# Fitting a minibinder to a bacterial HIT family protein

Histidine is the signature residue of this binding site, which belongs to a bacterial protein of the HIT, or histidine triad, family. Its partner here is a minibinder of 86 residues.

Target sequence: MNDCIFCRIASGSVDPDLTVYEDAHVFIQISLHQKTGNRGHLLVIPKQHVANLFESPDELDAPLFSAIRRASTAVKKAFAADGIQIRQNNEAAAGQDVFHLHFHVIPRYHEDAFDRSHYELVPEEDRRNLADRINGHIH

Starting binder sequence: MTEKEKLKEQLKALLESLEKNIYQPPTGEVALYYIEKAAELLPEEEMREFLEKLKALYEKAKEIYPDYYGPGGGKVVIKAINEALQ

Here is the predicted structure of the unmutated complex.
Amino acid sequence: MNDCIFCRIASGSVDPDLTVYEDAHVFIQISLHQKTGNRGHLLVIPKQHVANLFESPDELDAPLFSAIRRASTAVKKAFAADGIQIRQNNEAAAGQDVFHLHFHVIPRYHEDAFDRSHYELVPEEDRRNLADRINGHIH
Amino acid sequence: MTEKEKLKEQLKALLESLEKNIYQPPTGEVALYYIEKAAELLPEEEMREFLEKLKALYEKAKEIYPDYYGPGGGKVVIKAINEALQ
Repeated sequence: MNDCIFCRIASGSVDPDLTVYEDAHVFIQISLHQKTGNRGHLLVIPKQHVANLFESPDELDAPLFSAIRRASTAVKKAFAADGIQIRQNNEAAAGQDVFHLHFHVIPRYHEDAFDRSHYELVPEEDRRNLADRINGHIH
Repeated sequence: MTEKEKLKEQLKALLESLEKNIYQPPTGEVALYYIEKAAELLPEEEMREFLEKLKALYEKAKEIYPDYYGPGGGKVVIKAINEALQ
């Protein structure tokens, strides 16, 4: 719990200024790092600490899927995405870098450079602007 | 602005952000990218300065967030830093 950044955000012990949605089970944040051509990258995160999909209890299935759909719908509308990519990694071999279950929701566009580009830190002002756009569509 | 000067601004911004928000995904992937770019584009002294600062952040995180220092997260980044410092 105290050893996990997402648990600290969920408990309110860290400022969640990047959060665009929250309910009893999940919260949704703007990603700090995003690819330049694919802004609007969200993270859907259960409040309960589970390391990966295999440790997730059945009770989270419906809340997580509903939150993923909500995030995907909001991003698609807010950024006029041609498609939505959902990515979730389990364990180091698959690229998991934070051992608290989380889902990436990424806007995609026809012929975008996503696969050839790299992640960059998104400046705080730009993250606030992204959050404002998403807030108009996530409720 | 030259490619090297832009990189140094990005590295400074990365280090400042990580002090506040370290270990949010996809942080490991980003760190690995900038380790590679620092090794490619910076003079050895500047590269080492960046890498030592980055390493210090990850070692601090190991003390605060032991579970983050797993096989794919902080441990992978520390390994890449040490290899670049050789």

Every structure below is a computed prediction, and every outcome comes from scoring the modelled interface, with nothing measured in the laboratory. Each round makes one or two swaps in the best design so far, and they carry forward only if the new design comes out ahead. The starting binder has no reliable predicted placement on the target.

## The binder's first loop and the helices around it

Round 1 tries L14Y in binder helix 1, where the leucine has no contacts that can be trusted. The variant is predicted to bind more weakly than the start. Its placement is still uncertain, so no contact can explain why the larger aromatic side chain does worse.

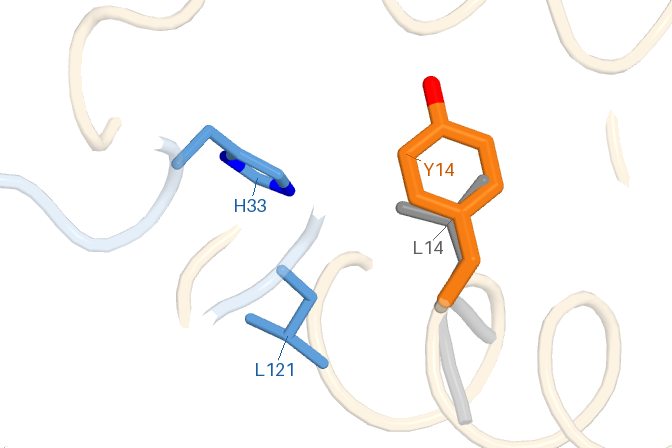
The binder's L14Y swap is shown with target H33 and L121, with the old side chain in gray, the new one in orange and target residues in blue. Dashes in these pictures mark polar contacts in a single prediction; only those that persist from model to model count as bonds in the text.

Round 2 makes Q24N in the loop after helix 1, shortening an amide side chain whose partners are likewise unknown. This design comes out behind in the prediction. It also finds no dependable position on the target, and the cause remains open.

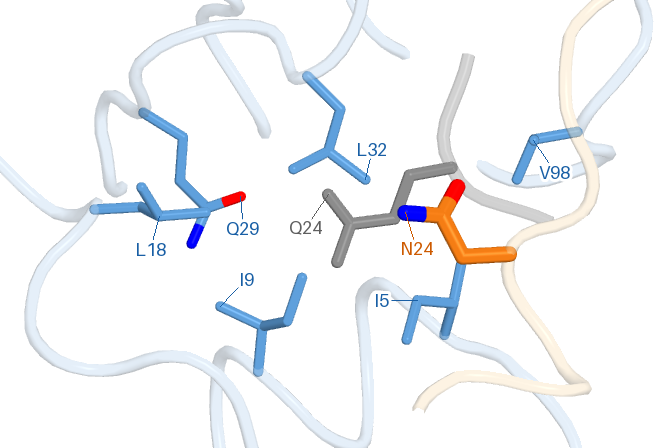
Binder swap Q24N is shown with target residues including I5, L32 and V98.

Round 3 tests I64Y in binder helix 3, again with no established contacts for the old residue. The result is inferior by the score. The binding arrangement remains unresolved and offers no explanation, and the starting sequence stays in place.

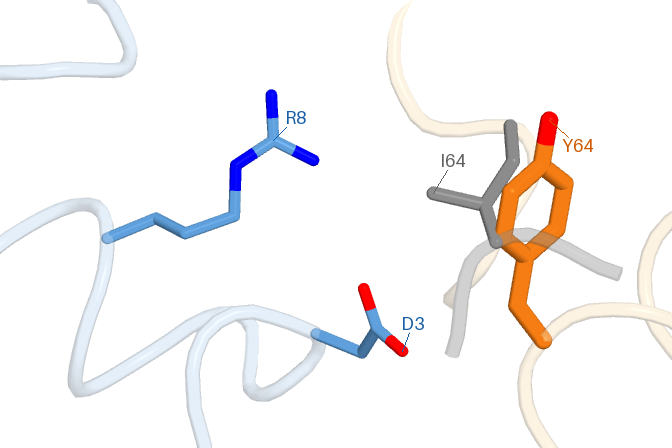
Binder swap I64Y is shown with target D3 and R8.

Round 4 returns to the binder's first loop with P26N, replacing a proline that has no assignable partners. The new design is predicted to bind far more tightly and becomes the best design so far. It now has a well-defined placement, in which N26 rests against target H33 and Y119 and makes a backbone hydrogen bond to target D97.

Proline's ring restricts the backbone and leaves its nitrogen without a hydrogen to donate. Removing it probably lets the loop adopt a shape that suits the site and frees the backbone to bond with D97. A swap can matter as much for its effect on the main chain as for the side chain it adds.

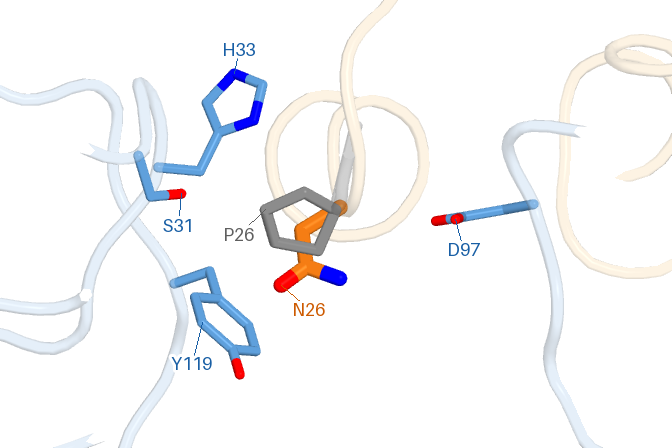
Binder swap P26N is shown with target S31, H33, D97 and Y119.

Round 5 combines P25F and N26Q. Binder P25 nestles among target F6, L43, V98, H102 and H104, with a backbone hydrogen bond to target H33, while N26 holds the contacts just described. The pair falls far behind in the prediction, and the binder loses its reliable placement. Phenylalanine may be too bulky for the space that holds proline's compact ring, or the loop may need proline's stiffness here. The longer glutamine could also contribute, since neither swap is tested alone.

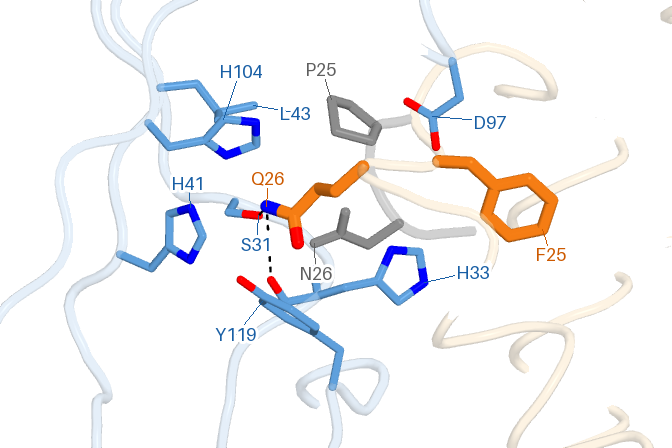
Binder swaps P25F and N26Q are shown with target residues including H33, L43, D97, H104 and Y119.

Round 6 pairs Q24V with N26D. Beforehand, binder Q24 lies against target I5 and L32, and N26 meets target H33, D97 and Y119. Predicted binding is about the same, so neither swap is kept. V24 touches the same nonpolar pair, and D26 retains the contact with Y119 and the backbone bond to D97. Its negative charge forms a salt bridge with target R87 but also sits near the negative D97, and these effects may cancel. A new charge has to be judged against all its neighbors.

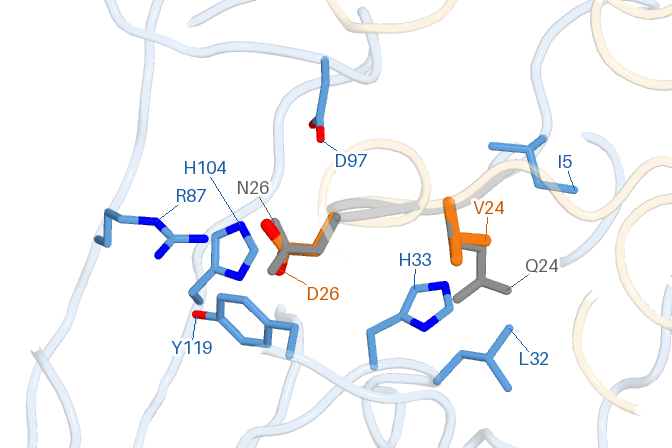
Binder swaps Q24V and N26D are shown with target residues including I5, L32, R87, D97 and Y119.

## The target's I5 and F99 patches

Round 7 makes Q24I and D67S, changing the glutamine beside target I5 and L32 and a helix 4 aspartate that leans on target F99. The design is predicted to bind more weakly. I24 keeps both partners and adds target H33, whereas S67 only grazes F99. Reduced contact with that aromatic ring is a plausible cost, though isoleucine might also fit the loop poorly.

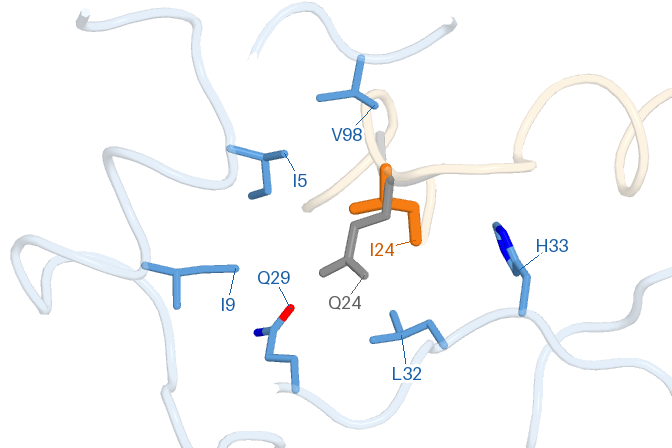
Binder swap Q24I is shown with target residues including I5, L32 and H33.

Round 8 tries Y34A with D67N. Binder Y34, in helix 2, only brushes target E120 and L121, while D67 sits against target F99. The score is essentially level, and the swaps are set aside. A34 has no stable partner, N67 still meets F99, and binder N21 loses its backbone hydrogen bond to target R8. Asparagine is close to aspartate in size, which suggests that shape matters more than charge beside F99.

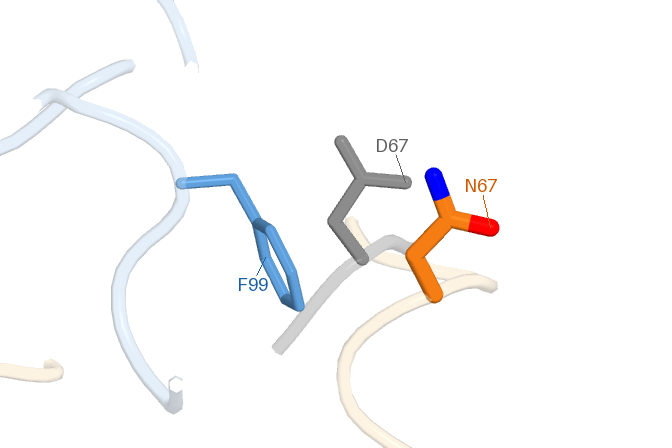
Binder swap D67N is shown with target F99.

Round 9 joins Q24T to P71H. Binder Q24 contacts target I5 and L32, and P71, in helix 4, has no lasting contact with the target. This combination is superior by the score, and both swaps join N26 in the best design so far.

T24 keeps only the I5 contact, while H71 now lies against target F99. Elsewhere, binder L14 reaches target L121 and binder Y65 settles against target C4 and I5. The bond from binder N21 to target R8 is lost, as is the contact of binder Y68 with target D97. The added packing may outweigh these losses, but the gain cannot be assigned to either swap alone.

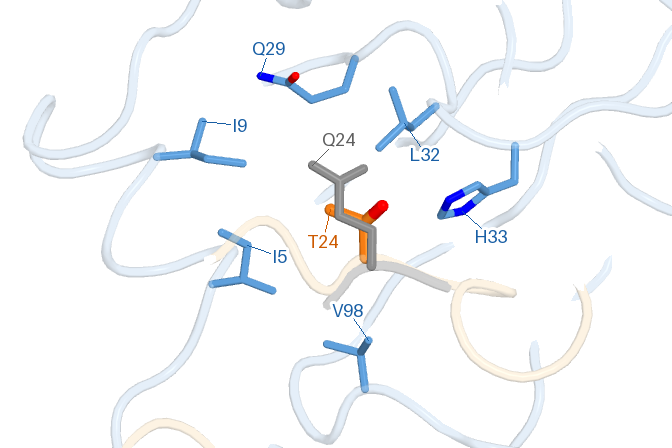
Binder swap Q24T is shown with target residues including I5, L32 and V98.

## The target's amino-terminal edge

Round 10 tests Y65I. This binder loop tyrosine covers target D3, C4 and I5 and hydrogen bonds to target R8. The prediction hardly changes, so tyrosine stays. I65 makes only a glancing contact with D3, and binder N26 loses touch with target H33. However, the backbones of binder K20 and N21 now bond to R8, and binder A13 meets target L121. These gains may compensate, showing how a residue with extensive contacts can still be replaceable.

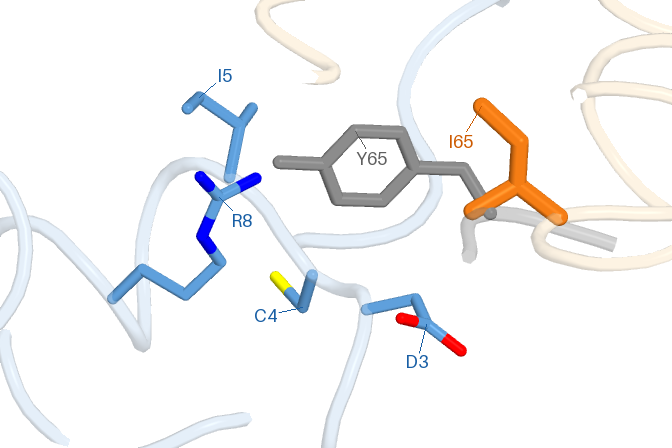
Binder swap Y65I is shown with target D3, C4, I5 and R8.

Round 11 makes Y65I together with E63R. The tyrosine starts with the same contacts, and E63, in binder helix 3, has no persistent ones. The double swap comes out behind in the prediction. I65 again skims target D3, binder K20 and N21 again bond to target R8, and R63 finds no steady partner. Because Y65I alone is neutral, the charge reversal at 63 is the likely cause, at least in this combination, although the contacts do not show why.

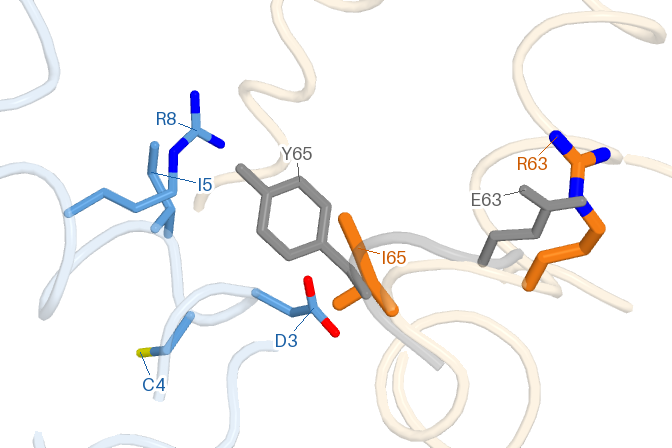
Binder swaps E63R and Y65I are shown with target D3, C4, I5 and R8.

Round 12 combines Y33H and P66L. Binder Y33 both touches and hydrogen bonds to target H118, while P66, at the start of helix 4, contacts target N2. Weaker binding is predicted. The new histidine stays against H118 without the hydrogen bond, and L66 makes no regular contact. Binder Y65 also leaves target C4 and I5, although binder K20 and N21 bond to target R8 and binder Y69 reaches target D3. The missing bond to H118, a rearrangement around the former proline, or both could account for the decline.

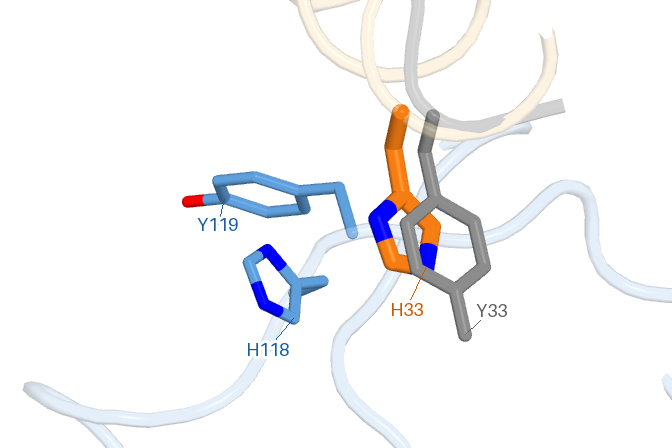
Binder swap Y33H is shown with target H118 and Y119.

## Binder helix 2 and the rim of the interface

Round 13 makes V30T in helix 2, where the valine sits against target H33, Y119 and E120. The variant is predicted to bind more tightly, and T30 is carried forward in the best design so far.

Threonine is nearly the same shape as valine, with a hydroxyl in place of one methyl group. It still touches target H33 and E120 and adds a hydrogen bond to H33. Nearby, binder T27 also begins to touch and hydrogen bond to that histidine, while the backbone of binder P25 gives up its bond to it and binder L14 leaves target L121. The likely benefit is that the histidine gains polar partners without having to accommodate extra bulk.

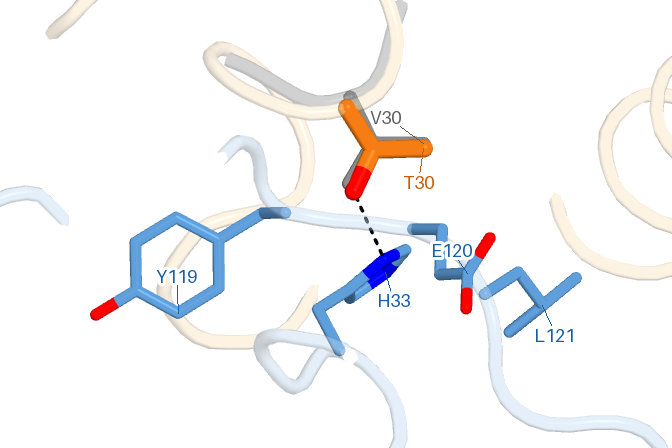
Binder swap V30T is shown with target H33, Y119, E120 and L121.

Round 14 pairs Y33F with G72N. At this stage binder Y33 lies against target H118 without a hydrogen bond, and loop residue G72 is only in faint contact with target Q96 and F99. The two designs score about alike, and neither swap is adopted. F33 preserves the H118 contact, while N72 has no consistent partner. The ring appears to be enough at binder position 33 in this setting.

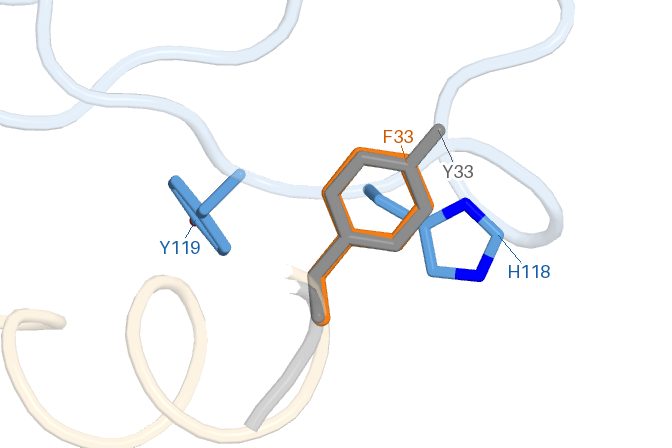
Binder swap Y33F is shown with target H118 and Y119.

Round 15 tries T30L, replacing the threonine that hydrogen bonds to target H33 and touches both H33 and E120. The result is far inferior by the score. Leucine spreads across target H33, Y119, E120 and L121, but its side chain cannot hydrogen bond. Binder T27 loses its hold on H33, and binder Q10 trades its bond to E120 for one to the backbone of L121. Binder A13 gains contact with L121, and binder P25 recovers its backbone bond to H33. Broader contact seems a poor exchange for the compact polar fit around the histidine.

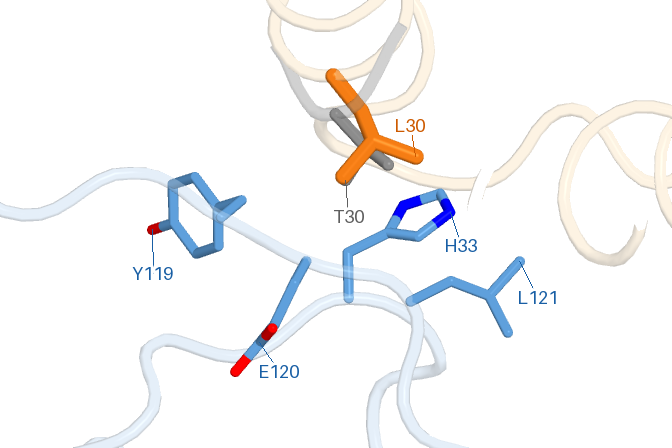
Binder swap T30L is shown with target H33, Y119, E120 and L121.

Round 16 combines S17M and Y65D. Binder S17, in helix 1, scarcely reaches target L32 and L121, while Y65 covers target D3, C4 and I5 and bonds to target R8. The prediction is roughly a tie, so the best design so far stands. M17 makes fuller contact with both leucines and binder T24 picks up L32, but D65 has no sustained contact. A nonpolar gain in one place may offset a loss in another, or both changes may simply be small.

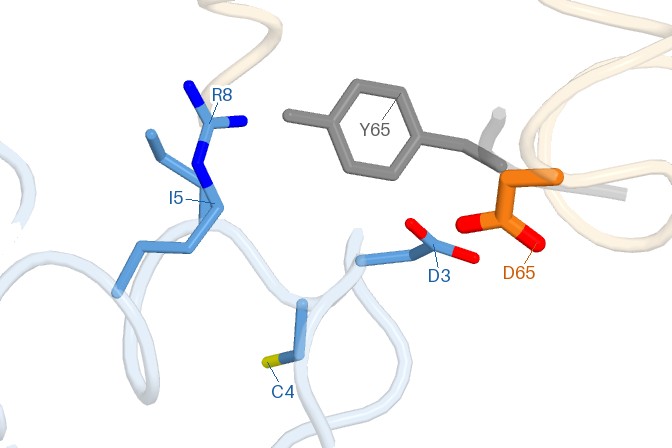
Binder swap Y65D is shown with target D3, C4, I5 and R8.

Round 17 makes H71S, changing the binder histidine that rests on target F99. Predicted binding holds steady, and histidine is retained. Serine also contacts F99, so a ring seems unnecessary here. The earlier gain from Q24T and P71H could therefore reflect the threonine, the removal of proline, or both.

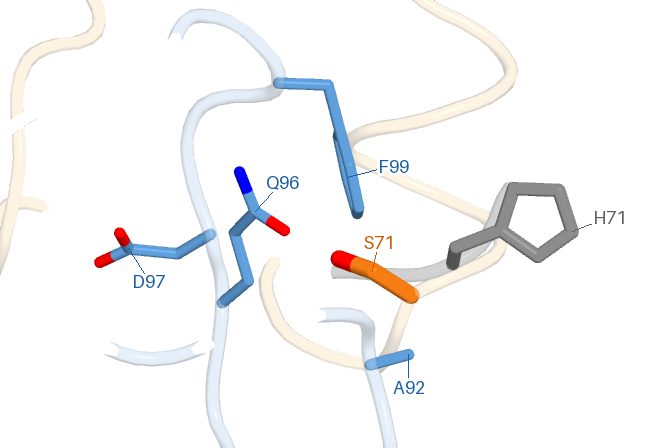
Binder swap H71S is shown with target A92, Q96, D97 and F99.

Round 18 tests T30W, again starting from the threonine that touches target E120 and bonds to target H33. This design is predicted to bind far more weakly. Tryptophan contacts target H33, E120 and L121, but the binder shifts on the target. The hydrogen bonds from binder positions 27 and 30 to H33 disappear, as does the one from binder Q10 to E120. As with leucine, the larger side chain probably displaces its neighbors from their partners.

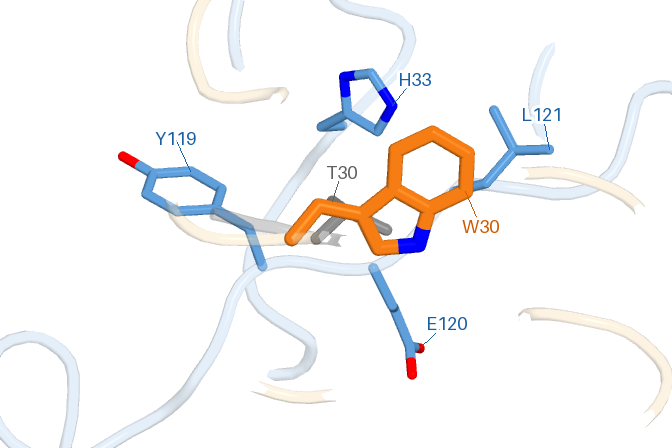
Binder swap T30W is shown with target H33, Y119, E120 and L121.

## The whole interface

The best design overall is the one from round 13, carrying Q24T, P26N, V30T and P71H. It has a confidently modelled interface and is predicted to bind far more tightly than the start.

Final binder sequence: MTEKEKLKEQLKALLESLEKNIYTPNTGETALYYIEKAAELLPEEEMREFLEKLKALYEKAKEIYPDYYGHGGGKVVIKAINEALQ

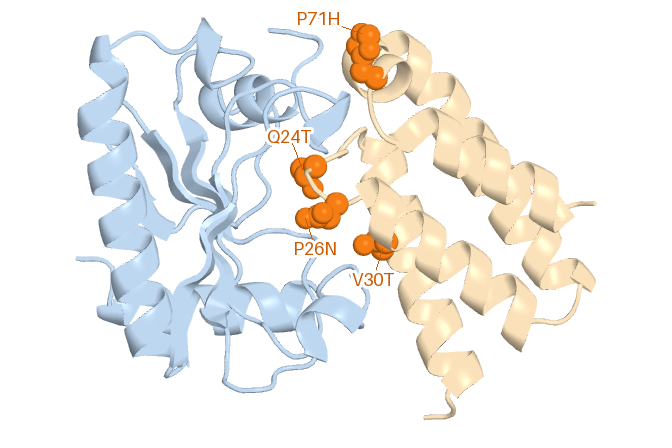
The final complex is shown with the target in pale blue, the binder in pale orange and the side chains that differ from the start as orange spheres.

The predictions favor an interface built on binder positions 24 to 30. Threonine at 24 lies against target I5, and a compact proline at 25 fits among target F6, L43, V98 and H102. Position 26 appears to need a backbone free to bond with target D97, which asparagine provides and aspartate preserves. Threonines at 27 and 30 give target H33 small hydrogen-bonding partners, with the direct evidence coming from position 30.

The rim looks more tolerant. The predictions accept tyrosine or phenylalanine at binder position 33 against target H118. Beside target F99, they accept aspartate or asparagine at 67 and histidine or serine at 71. Binder Y65 covers the target's amino-terminal edge, yet it can be replaced at little predicted cost when other contacts form.

The clearest choices to avoid, by these predictions, are proline at 26 and a bulky residue such as leucine or tryptophan at 30. Enlarging 25 and 26 together is also strongly disfavored, and arginine at 63 is suspect. Above all, the predictions favor compact side chains at the center of the site, with hydrogen bonds placed toward target H33 and D97.